# Tuning a minibinder against a Campylobacter CAAX protease

The starting design was an 87-residue minibinder, modeled against a largely helical sequence from a Campylobacter CAAX protease, possibly just one domain of that protein. All structures and outcomes here were predicted by computation, and none was measured.

Target sequence: MNNLTNFNDLFSQMRLSSYNDDIVKHYDNLKLVGKITPKIATLEIILRNKLDSKLSEQDNDWIKNSNDENIKKAKDEIEYREKNKTLSHHQYLSRMSLGTIIYLIKKINYKTL

Starting binder: MSEEQKELKRFIRASFGGLEELVEVFLDLSDEKKEEIKKLIRDKRDILLNYPEVPPDLVEKYFEELYDIVDKYLGKGISLDNFKDFL

Structure prediction before any mutation:
């Protein structure tokens, strides 16, 4: 099951925003989203780097070598989008969904995920 | 309530909820300190959600204040300026 978080819900919600007839309020909301979304993206980068640092202590190539079903699914999806190319570790890491990153951190921190 | 306000309130719940999850999952802090920060996030969120019409500038102000608190505990104060090379 996808481990959706509030951040993943946020990005999906922003893509599904509907138009309405109050152009001024719509513009104000877009300005707010434009100011906050880069900060959220920065947190995402931090999370990826912390996860990678932790898992790389055990295996420098943990994405390719993983037996975890969610990592394998994420890797396969990334390869499909990249026309079935094998990528570098950094490329897999950067393309992995935020939901997958959060799933892995929870699994590491709680062992029972 | 207008559709824009519904969308704005959903954005508030998701963005502030995301900060709360980050505190719980990623910060290496005691449970007491985590709860203190999470309560602060929830309190600010609830203030915003109680407005009949939420002022977007206030959402930005509260989010930035909370983001700065969380960023402090993420280490060296990584900011958007530190990631300009990715743009």
């Amino acid at each position: 099951m996808n481990n959706l978080t509030n951040f993943n819900d946020l990005f999906s919600q922003m893509r599904l925003s509907s138009y309405n007839d109050d152009i001024v309020k719509h513009y104000d909301n877009l300005k707010l989203v434009g100011k906050i979304t880069p900060k959220i993206a920065t947190l995402e980068i931090i999370l990826r780097n912390k996860l990678d640092s932790k898992l790389s202590e055990q295996d420098n190539d943990w994405i390719k070598n993983s037996n975890d079903e969610n990592i394998k699914k994420a890797k396969d999806e990334i390869e499909y989008r990249e026309k079935n190319k094998t990528l570098s570790h950094h490329q897999y890491l950067s393309r992995m969904s935020l939901g997958t990153i959060i799933y892995l951190i929870k699994k590491i921190n709680y062992k029972t995920l | 309530m207008s559709e824009e306000q519904k969308e704005l309130k959903r954005f508030i719940r998701a963005s502030f909820g995301g900060l709360e999850e980050l505190v719980e999952v990623f910060l290496d802090l005691s449970d007491e300190k985590k709860e203190e920060i999470k309560k602060l996030i929830r309190d600010k969120r609830d203030i915003l959600l109680n407005y009949p019409e939420v002022p977007p500038d206030l959402v930005e102000k509260y989010f930035e204040e909370l983001y700065d608190i969380v960023d402090k505990y993420l280490g060296k104060g990584i900011s958007l300026d530190n990631f300009k090379d990715f743009l």

The binder sat with its first and third helices against the target. From the first, Phe11 rested on target Leu32, Val33 and Ile36, Leu22 on target Leu43 and Leu47, and Val25 on target Ile105 and Lys106. From the third, Phe63 and Tyr67 covered the target's Ile36, Lys39, Ile40 and Leu43. Salt bridges joined binder Glu53 to target Lys25 and binder Glu60 to target Lys35, while the binder's C-terminal loop lay over target Thr42, Ile45 and Ile46.

Each variant was built on the working design, meaning the best binder up to that point, and compared with it. All substitutions were in the binder.

## 1. p.Phe26Val and p.Glu64Asn

Together, p.Phe26Val and p.Glu64Asn seemed to help predicted binding. In the binder's first helix, Phe26 had made no lasting contact, whereas the smaller valine settled against target Leu47 and Ile105. In the third helix, Asn64 leaned on target Lys39 as the glutamate had. The binder also shifted on the target, perhaps because valine allowed a closer fit, though neither substitution was tested alone. Both entered the working design.

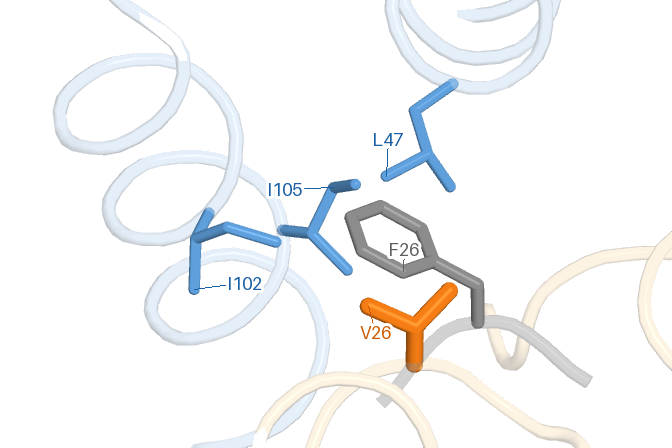
The p.Phe26Val site, with the old side chain in gray, the new one in orange, and target Leu47, Ile102 and Ile105 in blue. Here and below, any dashes link polar atoms that lie close in one sampled model; the text counts only contacts that most of the models share.

## 2. p.Tyr67Ile and p.Phe86Leu

The pair p.Tyr67Ile and p.Phe86Leu greatly weakened predicted affinity for the target. Binder Tyr67 had lain across target Lys39 and Leu43, and Phe86, in the terminal loop, had nestled among target residues including Leu55, Leu104 and Ile108. The variant could not be placed reliably and was dropped. Smaller side chains may have failed to fill the space left by either ring.

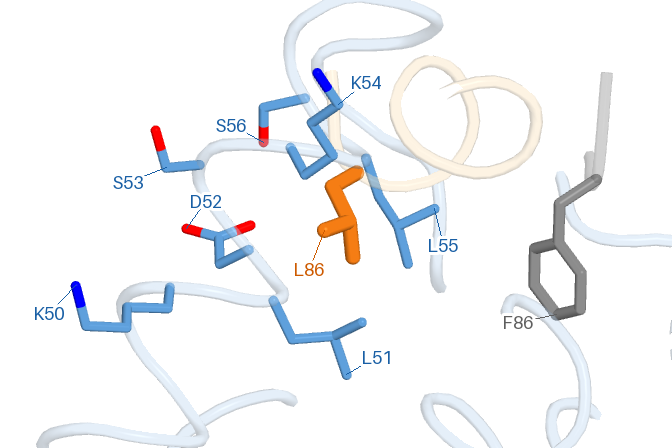
The p.Phe86Leu site near target Leu51, Lys54 and Leu55, with the variant overlaid on the earlier design's pose.

## 3. p.Leu74Phe

The modeled complex suggested that p.Leu74Phe left binding about the same. In the third helix, leucine had touched target Ile46, and phenylalanine reached target Leu43 and Leu47 as well. The terminal loop gained contacts too, but binder Leu22 lost target Leu47 and binder Pro56 lost target Leu32. Gains and losses may have canceled, and leucine stayed.

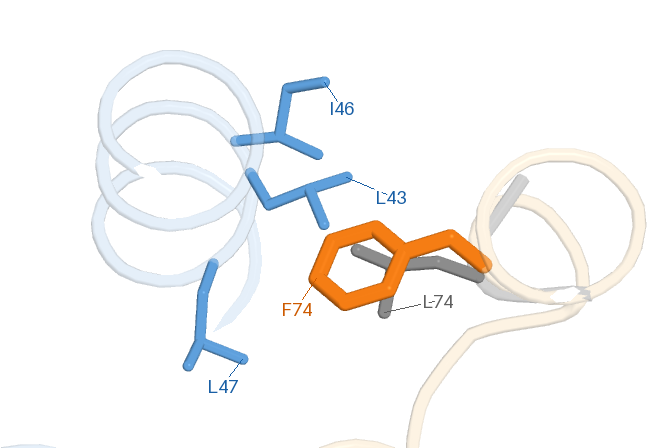
The p.Leu74Phe site with target Leu43, Ile46 and Leu47.

## 4. p.Phe63Arg and p.Phe86Leu

Combining p.Phe63Arg with p.Phe86Leu was a large predicted setback. Binder Phe63 had covered target Ile36, Lys39 and Ile40, a plausibly poor home for arginine, whose charge would meet hydrocarbon and another positive charge. However, the loop's Phe86 ring was removed too, and no trustworthy pose emerged to help separate the effects. Neither change was kept.

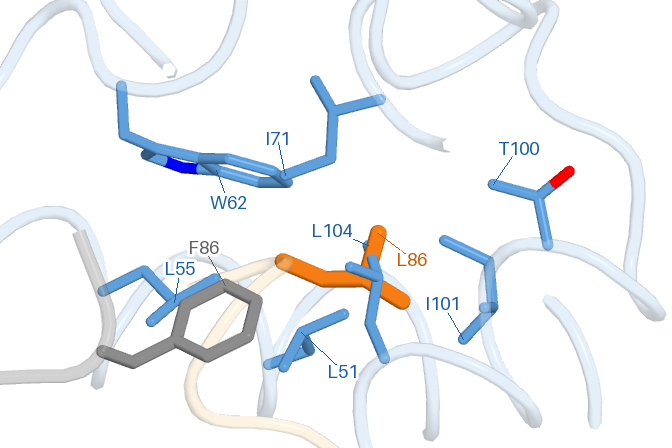
The p.Phe86Leu site near target Leu55, Trp62, Ile71 and Leu104, with the variant superimposed on the earlier design's pose.

## 5. p.Asp81Lys

The p.Asp81Lys variant was predicted to associate with the target more readily than the working design. In the binder's loop, Asp81 had only grazed target Asn109. Lys81 formed a backbone hydrogen bond with that residue, and binder Ser79 gained a hydrogen bond to it too. No salt bridge appeared, so the benefit may have come from how the loop settled. Lys81 was carried forward.

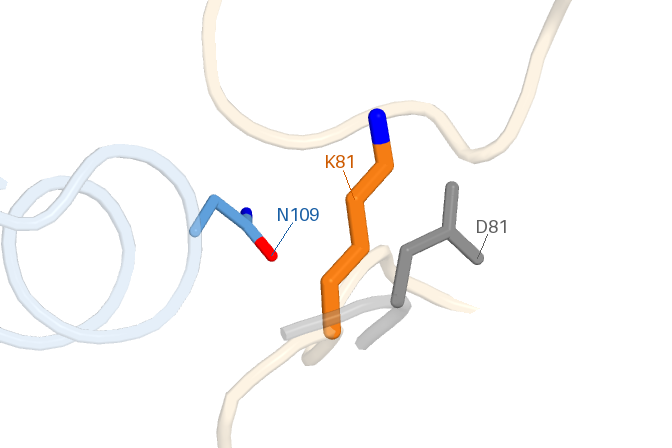
The p.Asp81Lys site beside target Asn109.

## 6. p.Phe63Ala and p.Tyr67Glu

Relative to the working design, p.Phe63Ala with p.Tyr67Glu made the predicted interaction far weaker. These binder rings, a helical turn apart, had shielded target Ile36, Ile40 and Leu43. Alanine would be expected to leave a gap there, and glutamate to bring charge onto a greasy surface, but the pose was too uncertain to show either. The pair was discarded.

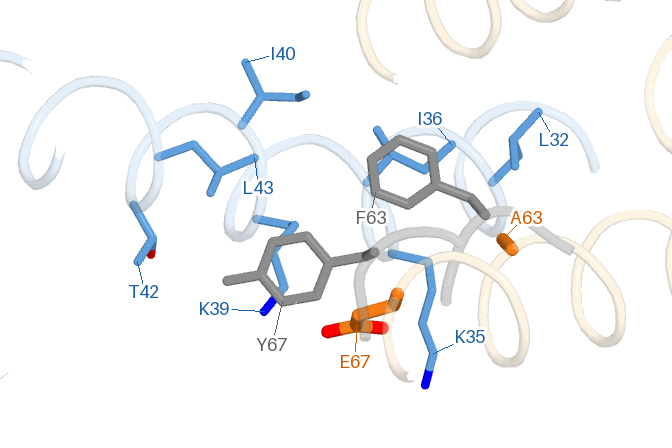
The p.Phe63Ala and p.Tyr67Glu sites with target Ile36, Lys39, Ile40 and Leu43.

## 7. p.Leu80Lys

In the prediction, p.Leu80Lys seemed to hurt binding. The binder's Leu80 had rested against target Lys54 and Ile108 and made a backbone hydrogen bond with target Asn109. Lysine merely brushed target Lys54, and neighboring binder Ser79 also let go of target Asn109. Replacing a hydrophobic anchor with a positive charge beside another lysine probably loosened the loop, and leucine was retained.

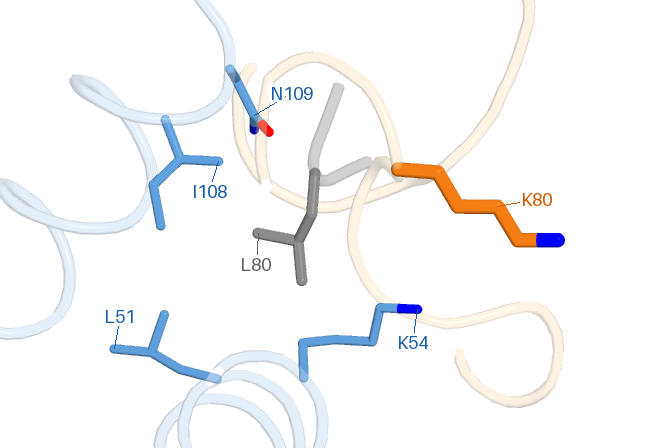
The p.Leu80Lys site with target Leu51, Lys54, Ile108 and Asn109.

## 8. p.Tyr67Ile and p.Leu80Ile

Pairing p.Tyr67Ile with p.Leu80Ile sharply lowered predicted affinity, and both were set aside. No dependable pose showed what became of the tyrosine's packing on target Lys39 and Leu43, or the leucine's on target Lys54 and Ile108. Since p.Tyr67Ile had now fared badly with different partners, suspicion fell on the lost ring, although isoleucine's branching near the backbone could also have disturbed the loop.

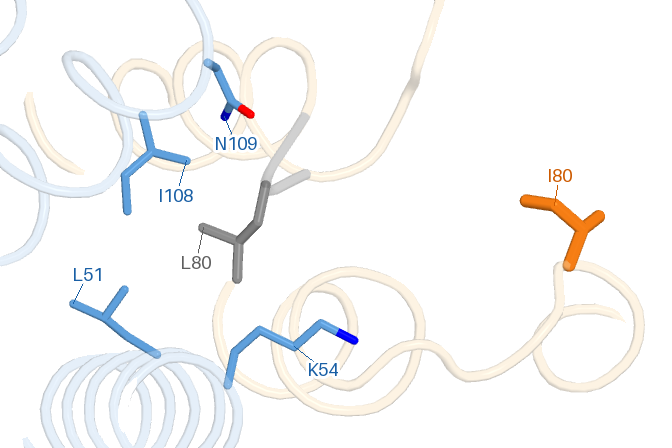
The p.Leu80Ile site near target Leu51, Lys54, Ile108 and Asn109, with the variant overlaid on the earlier design's pose.

## 9. p.Arg10Tyr

Modeling suggested that p.Arg10Tyr did not appreciably change binding. Neither arginine nor tyrosine held a persistent target contact from this spot in the first helix, which probably explains why such different chemistry mattered so little. The working design kept Arg10.

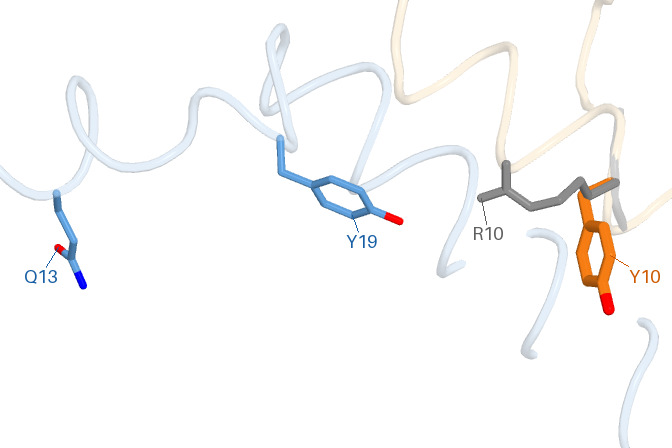
The p.Arg10Tyr site with target Gln13 and Tyr19.

## 10. p.Gly18Phe and p.Ile78Leu

Taken together, p.Gly18Phe and p.Ile78Leu were a roughly neutral change in the prediction. Where glycine had offered no stable contact from the first helix, Phe18 reached target Ile40, Leu43, Glu44 and Leu98. In the binder's loop, Leu78 kept target Lys50 and Leu51 and added Leu47. Meanwhile, binder Phe11 lost target Leu32 and binder Leu74 lost target Leu47, so new packing may have displaced old. Neither substitution was adopted.

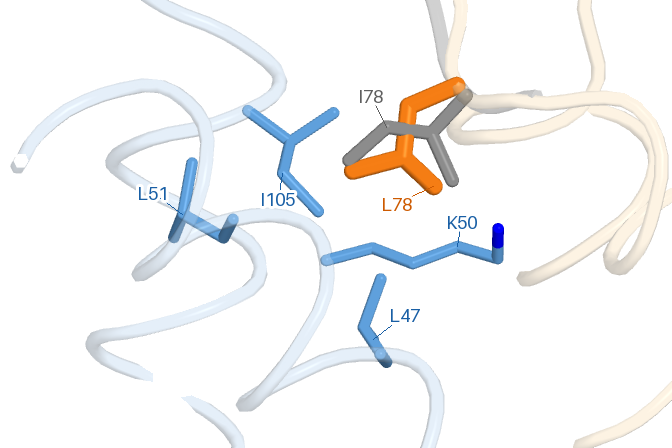
The p.Ile78Leu site with target Leu47, Lys50, Leu51 and Ile105.

## 11. p.Phe11Asp and p.Glu60Asp

With p.Phe11Asp and p.Glu60Asp, the binder was expected to associate far less readily. Its Phe11 had covered target Leu32, Val33 and Ile36, a patch ill suited to a small, charged aspartate. Its Glu60 had formed a salt bridge with target Lys35, which a shorter acid might struggle to reach. Either could have contributed, and the variant, which had no reliable pose, went no further.

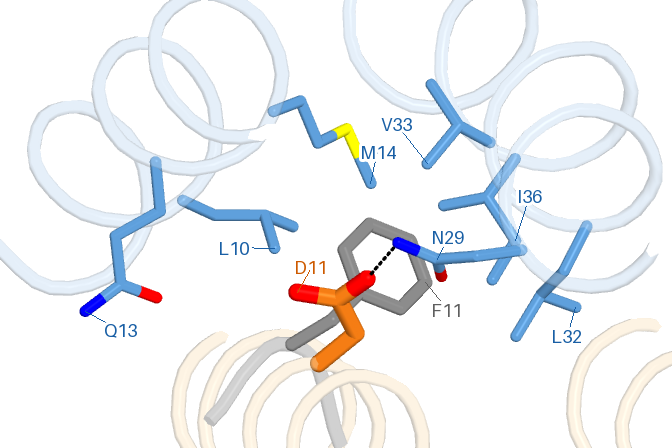
The p.Phe11Asp site with target Leu10, Leu32, Val33 and Ile36.

## 12. p.Ala14Thr and p.Leu22Trp

Compared with the working design, p.Ala14Thr and p.Leu22Trp made the computed interaction weaker. Both lay in the first helix, where position 14 made no sustained contact before or after. Trp22 kept the leucine's contact with target Leu43 and added Leu47, but binder Val25 lost its backbone hydrogen bond with target Asn109, and binder Val26 and Leu74 lost target Ile105 and Leu47, respectively. The bulky indole may have crowded its neighbors. Both changes were dropped.

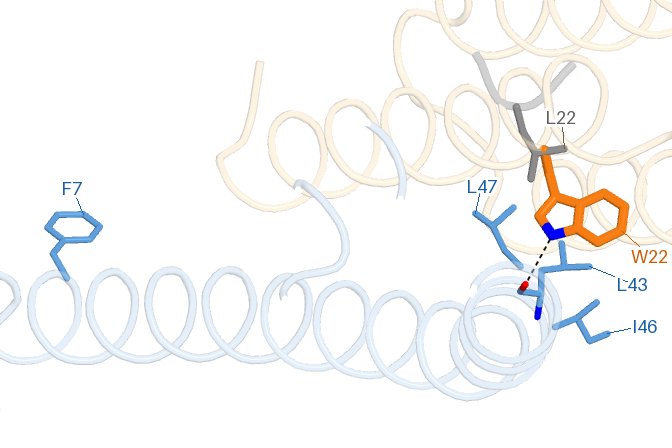
The p.Leu22Trp site with target Phe7, Leu43, Ile46 and Leu47.

## 13. p.Asp71Lys

The substitution p.Asp71Lys appeared to help modeled binding. In the binder's third helix, Asp71 had hardly reached target Ile46, while lysine lay against both Leu43 and Ile46. Its long hydrocarbon stem can cover such residues while leaving the charge in water, a likely advantage over aspartate. Nearby contacts rearranged, with binder Leu74 trading target Leu47 for Leu43 and binder Gly75 gaining a backbone hydrogen bond with target Lys50. Lys71 joined the working design.

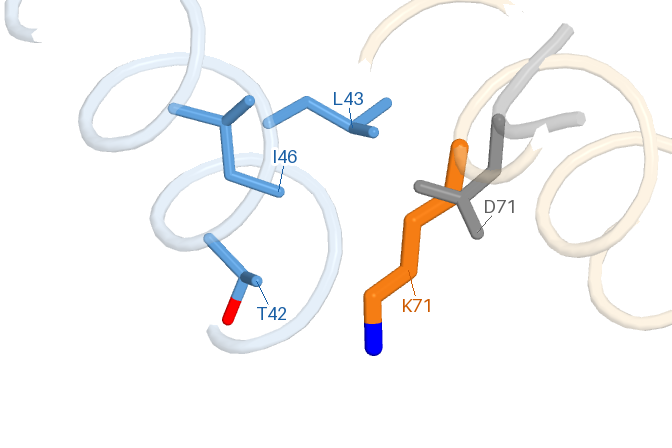
The p.Asp71Lys site with target Thr42, Leu43 and Ile46.

## 14. p.Ser79Glu and p.Asn82Asp

The loop substitutions p.Ser79Glu and p.Asn82Asp weakened predicted affinity. Binder Glu79 kept the backbone hydrogen bond with target Asn109 but lost the one from serine's side chain. Binder Asn82 had bonded to the backbone of target Ile108 and leaned on target Lys111, whereas aspartate only skimmed target Leu113. Aspartate lacks the amide's hydrogen bond donor, which may have mattered, though the effects were not separated. Neither was kept.

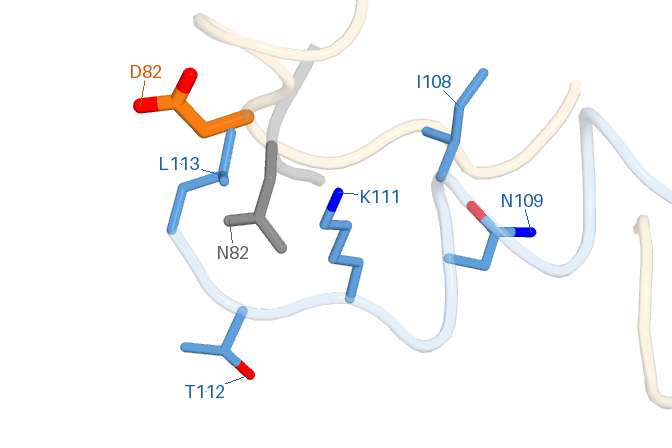
The p.Asn82Asp site with target Ile108, Asn109, Lys111 and Leu113.

## 15. p.Phe63Arg

The model suggested that p.Phe63Arg alone greatly loosened binding. Binder Phe63 had been seated on target Ile36 and Ile40, and with arginine no convincing arrangement was found. This time no partner substitution could share the blame, supporting the inference that this patch needs a large nonpolar side chain. Phenylalanine stayed.

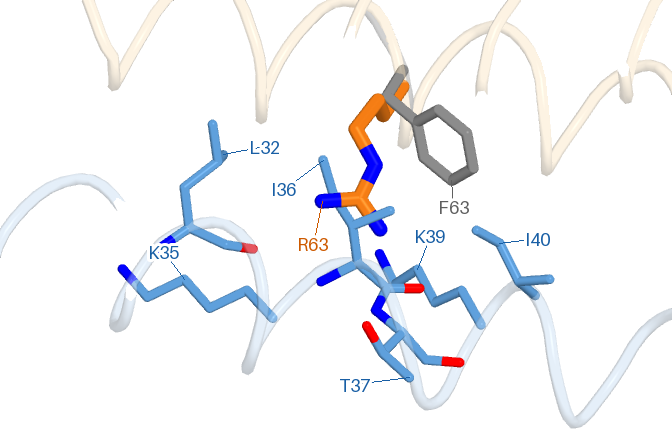
The p.Phe63Arg site near target Lys35, Ile36, Lys39 and Ile40, with the variant superimposed on the earlier design's pose.

## 16. p.Leu74Ala and p.Asp85Glu

The combination of p.Leu74Ala and p.Asp85Glu amounted to a major predicted setback. Binder Leu74 had pressed against target Leu43 and Ile46, but alanine scarcely reached the surface. In the binder's loop, the salt bridge from Asp85 to target Lys111 gave way to a glancing contact with glutamate. Lost packing, lost charge pairing or both could account for the result, and the variant was set aside.

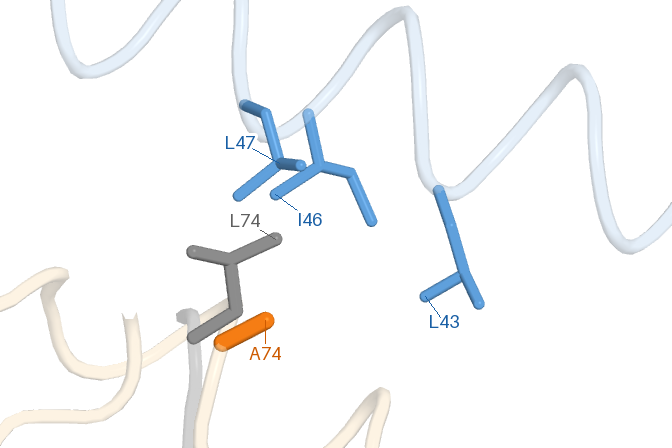
The p.Leu74Ala site with target Leu43, Ile46 and Leu47.

## 17. p.Gly75Glu and p.Phe83Asn

The variant carrying p.Gly75Glu and p.Phe83Asn was predicted to associate more readily than the working design. Binder Glu75 retained the backbone hydrogen bond with target Lys50 and added packing on target Ile46, and it may also have steadied the third helix better than glycine. In the loop, Asn83 replaced the ring's packing on target Gln58 with a hydrogen bond.

Binder Leu80 gained target Ile105, although it and Ser79 each gave up a hydrogen bond with target Asn109, suggesting that those bonds were dispensable. Both substitutions were kept, with their separate contributions unknown.

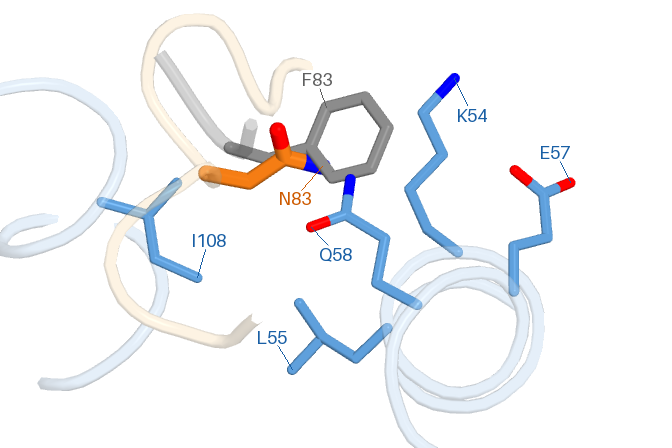
The p.Phe83Asn site with target Lys54, Leu55, Glu57 and Gln58.

## The resulting design

Variant 17 was the best overall, with a confidently modeled interface and far better predicted binding than the start. It carried p.Phe26Val, p.Glu64Asn, p.Asp71Lys, p.Gly75Glu, p.Asp81Lys and p.Phe83Asn.

Final binder: MSEEQKELKRFIRASFGGLEELVEVVLDLSDEKKEEIKKLIRDKRDILLNYPEVPPDLVEKYFNELYDIVKKYLEKGISLKNNKDFL

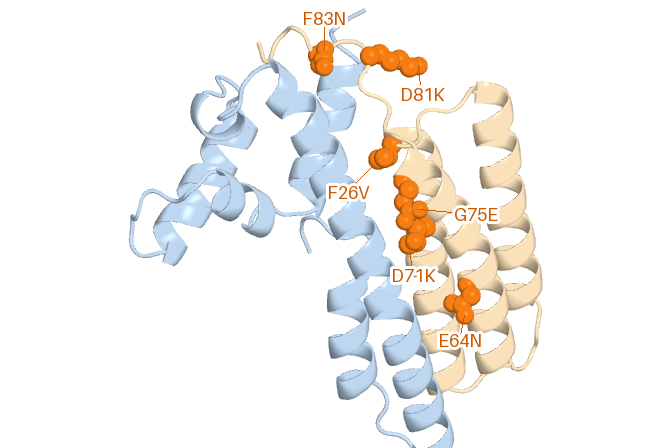
The whole final complex, with the target in pale blue, the binder in pale orange and side chains that differ from the start as orange spheres.

## What this target wants from a binder

The predictions favored hydrophobic cover along the target's helical surface from Leu32 to Leu47. The clearest case was binder Phe63 on target Ile36 and Ile40. Paired substitutions also pointed, less directly, to aromatic rings at binder positions 11 and 67, moderate aliphatic side chains at 22 and 26, and a sizable hydrophobe at 74, where leucine and phenylalanine did about equally well. At binder position 71, long lysine was preferred to short aspartate.

In the binder's terminal loop, the predictions favored leucine at 80, against target Leu51, Lys54, Ile105 and Ile108, and lysine over aspartate at 81, beside target Asn109. The best design also had Phe86 on target Leu104 and Ile108, hydrogen-bonding asparagines at binder positions 82 and 83, and glutamates at 53 and 60 facing target lysines, though none of these was tested alone.

The models argued against putting charge at binder positions 63 or 80 and, less certainly, against shrinking the other hydrophobic anchors, crowding position 22 or making 79 and 82 acidic. Extra bulk brought no predicted benefit when its new contacts came at the expense of existing ones.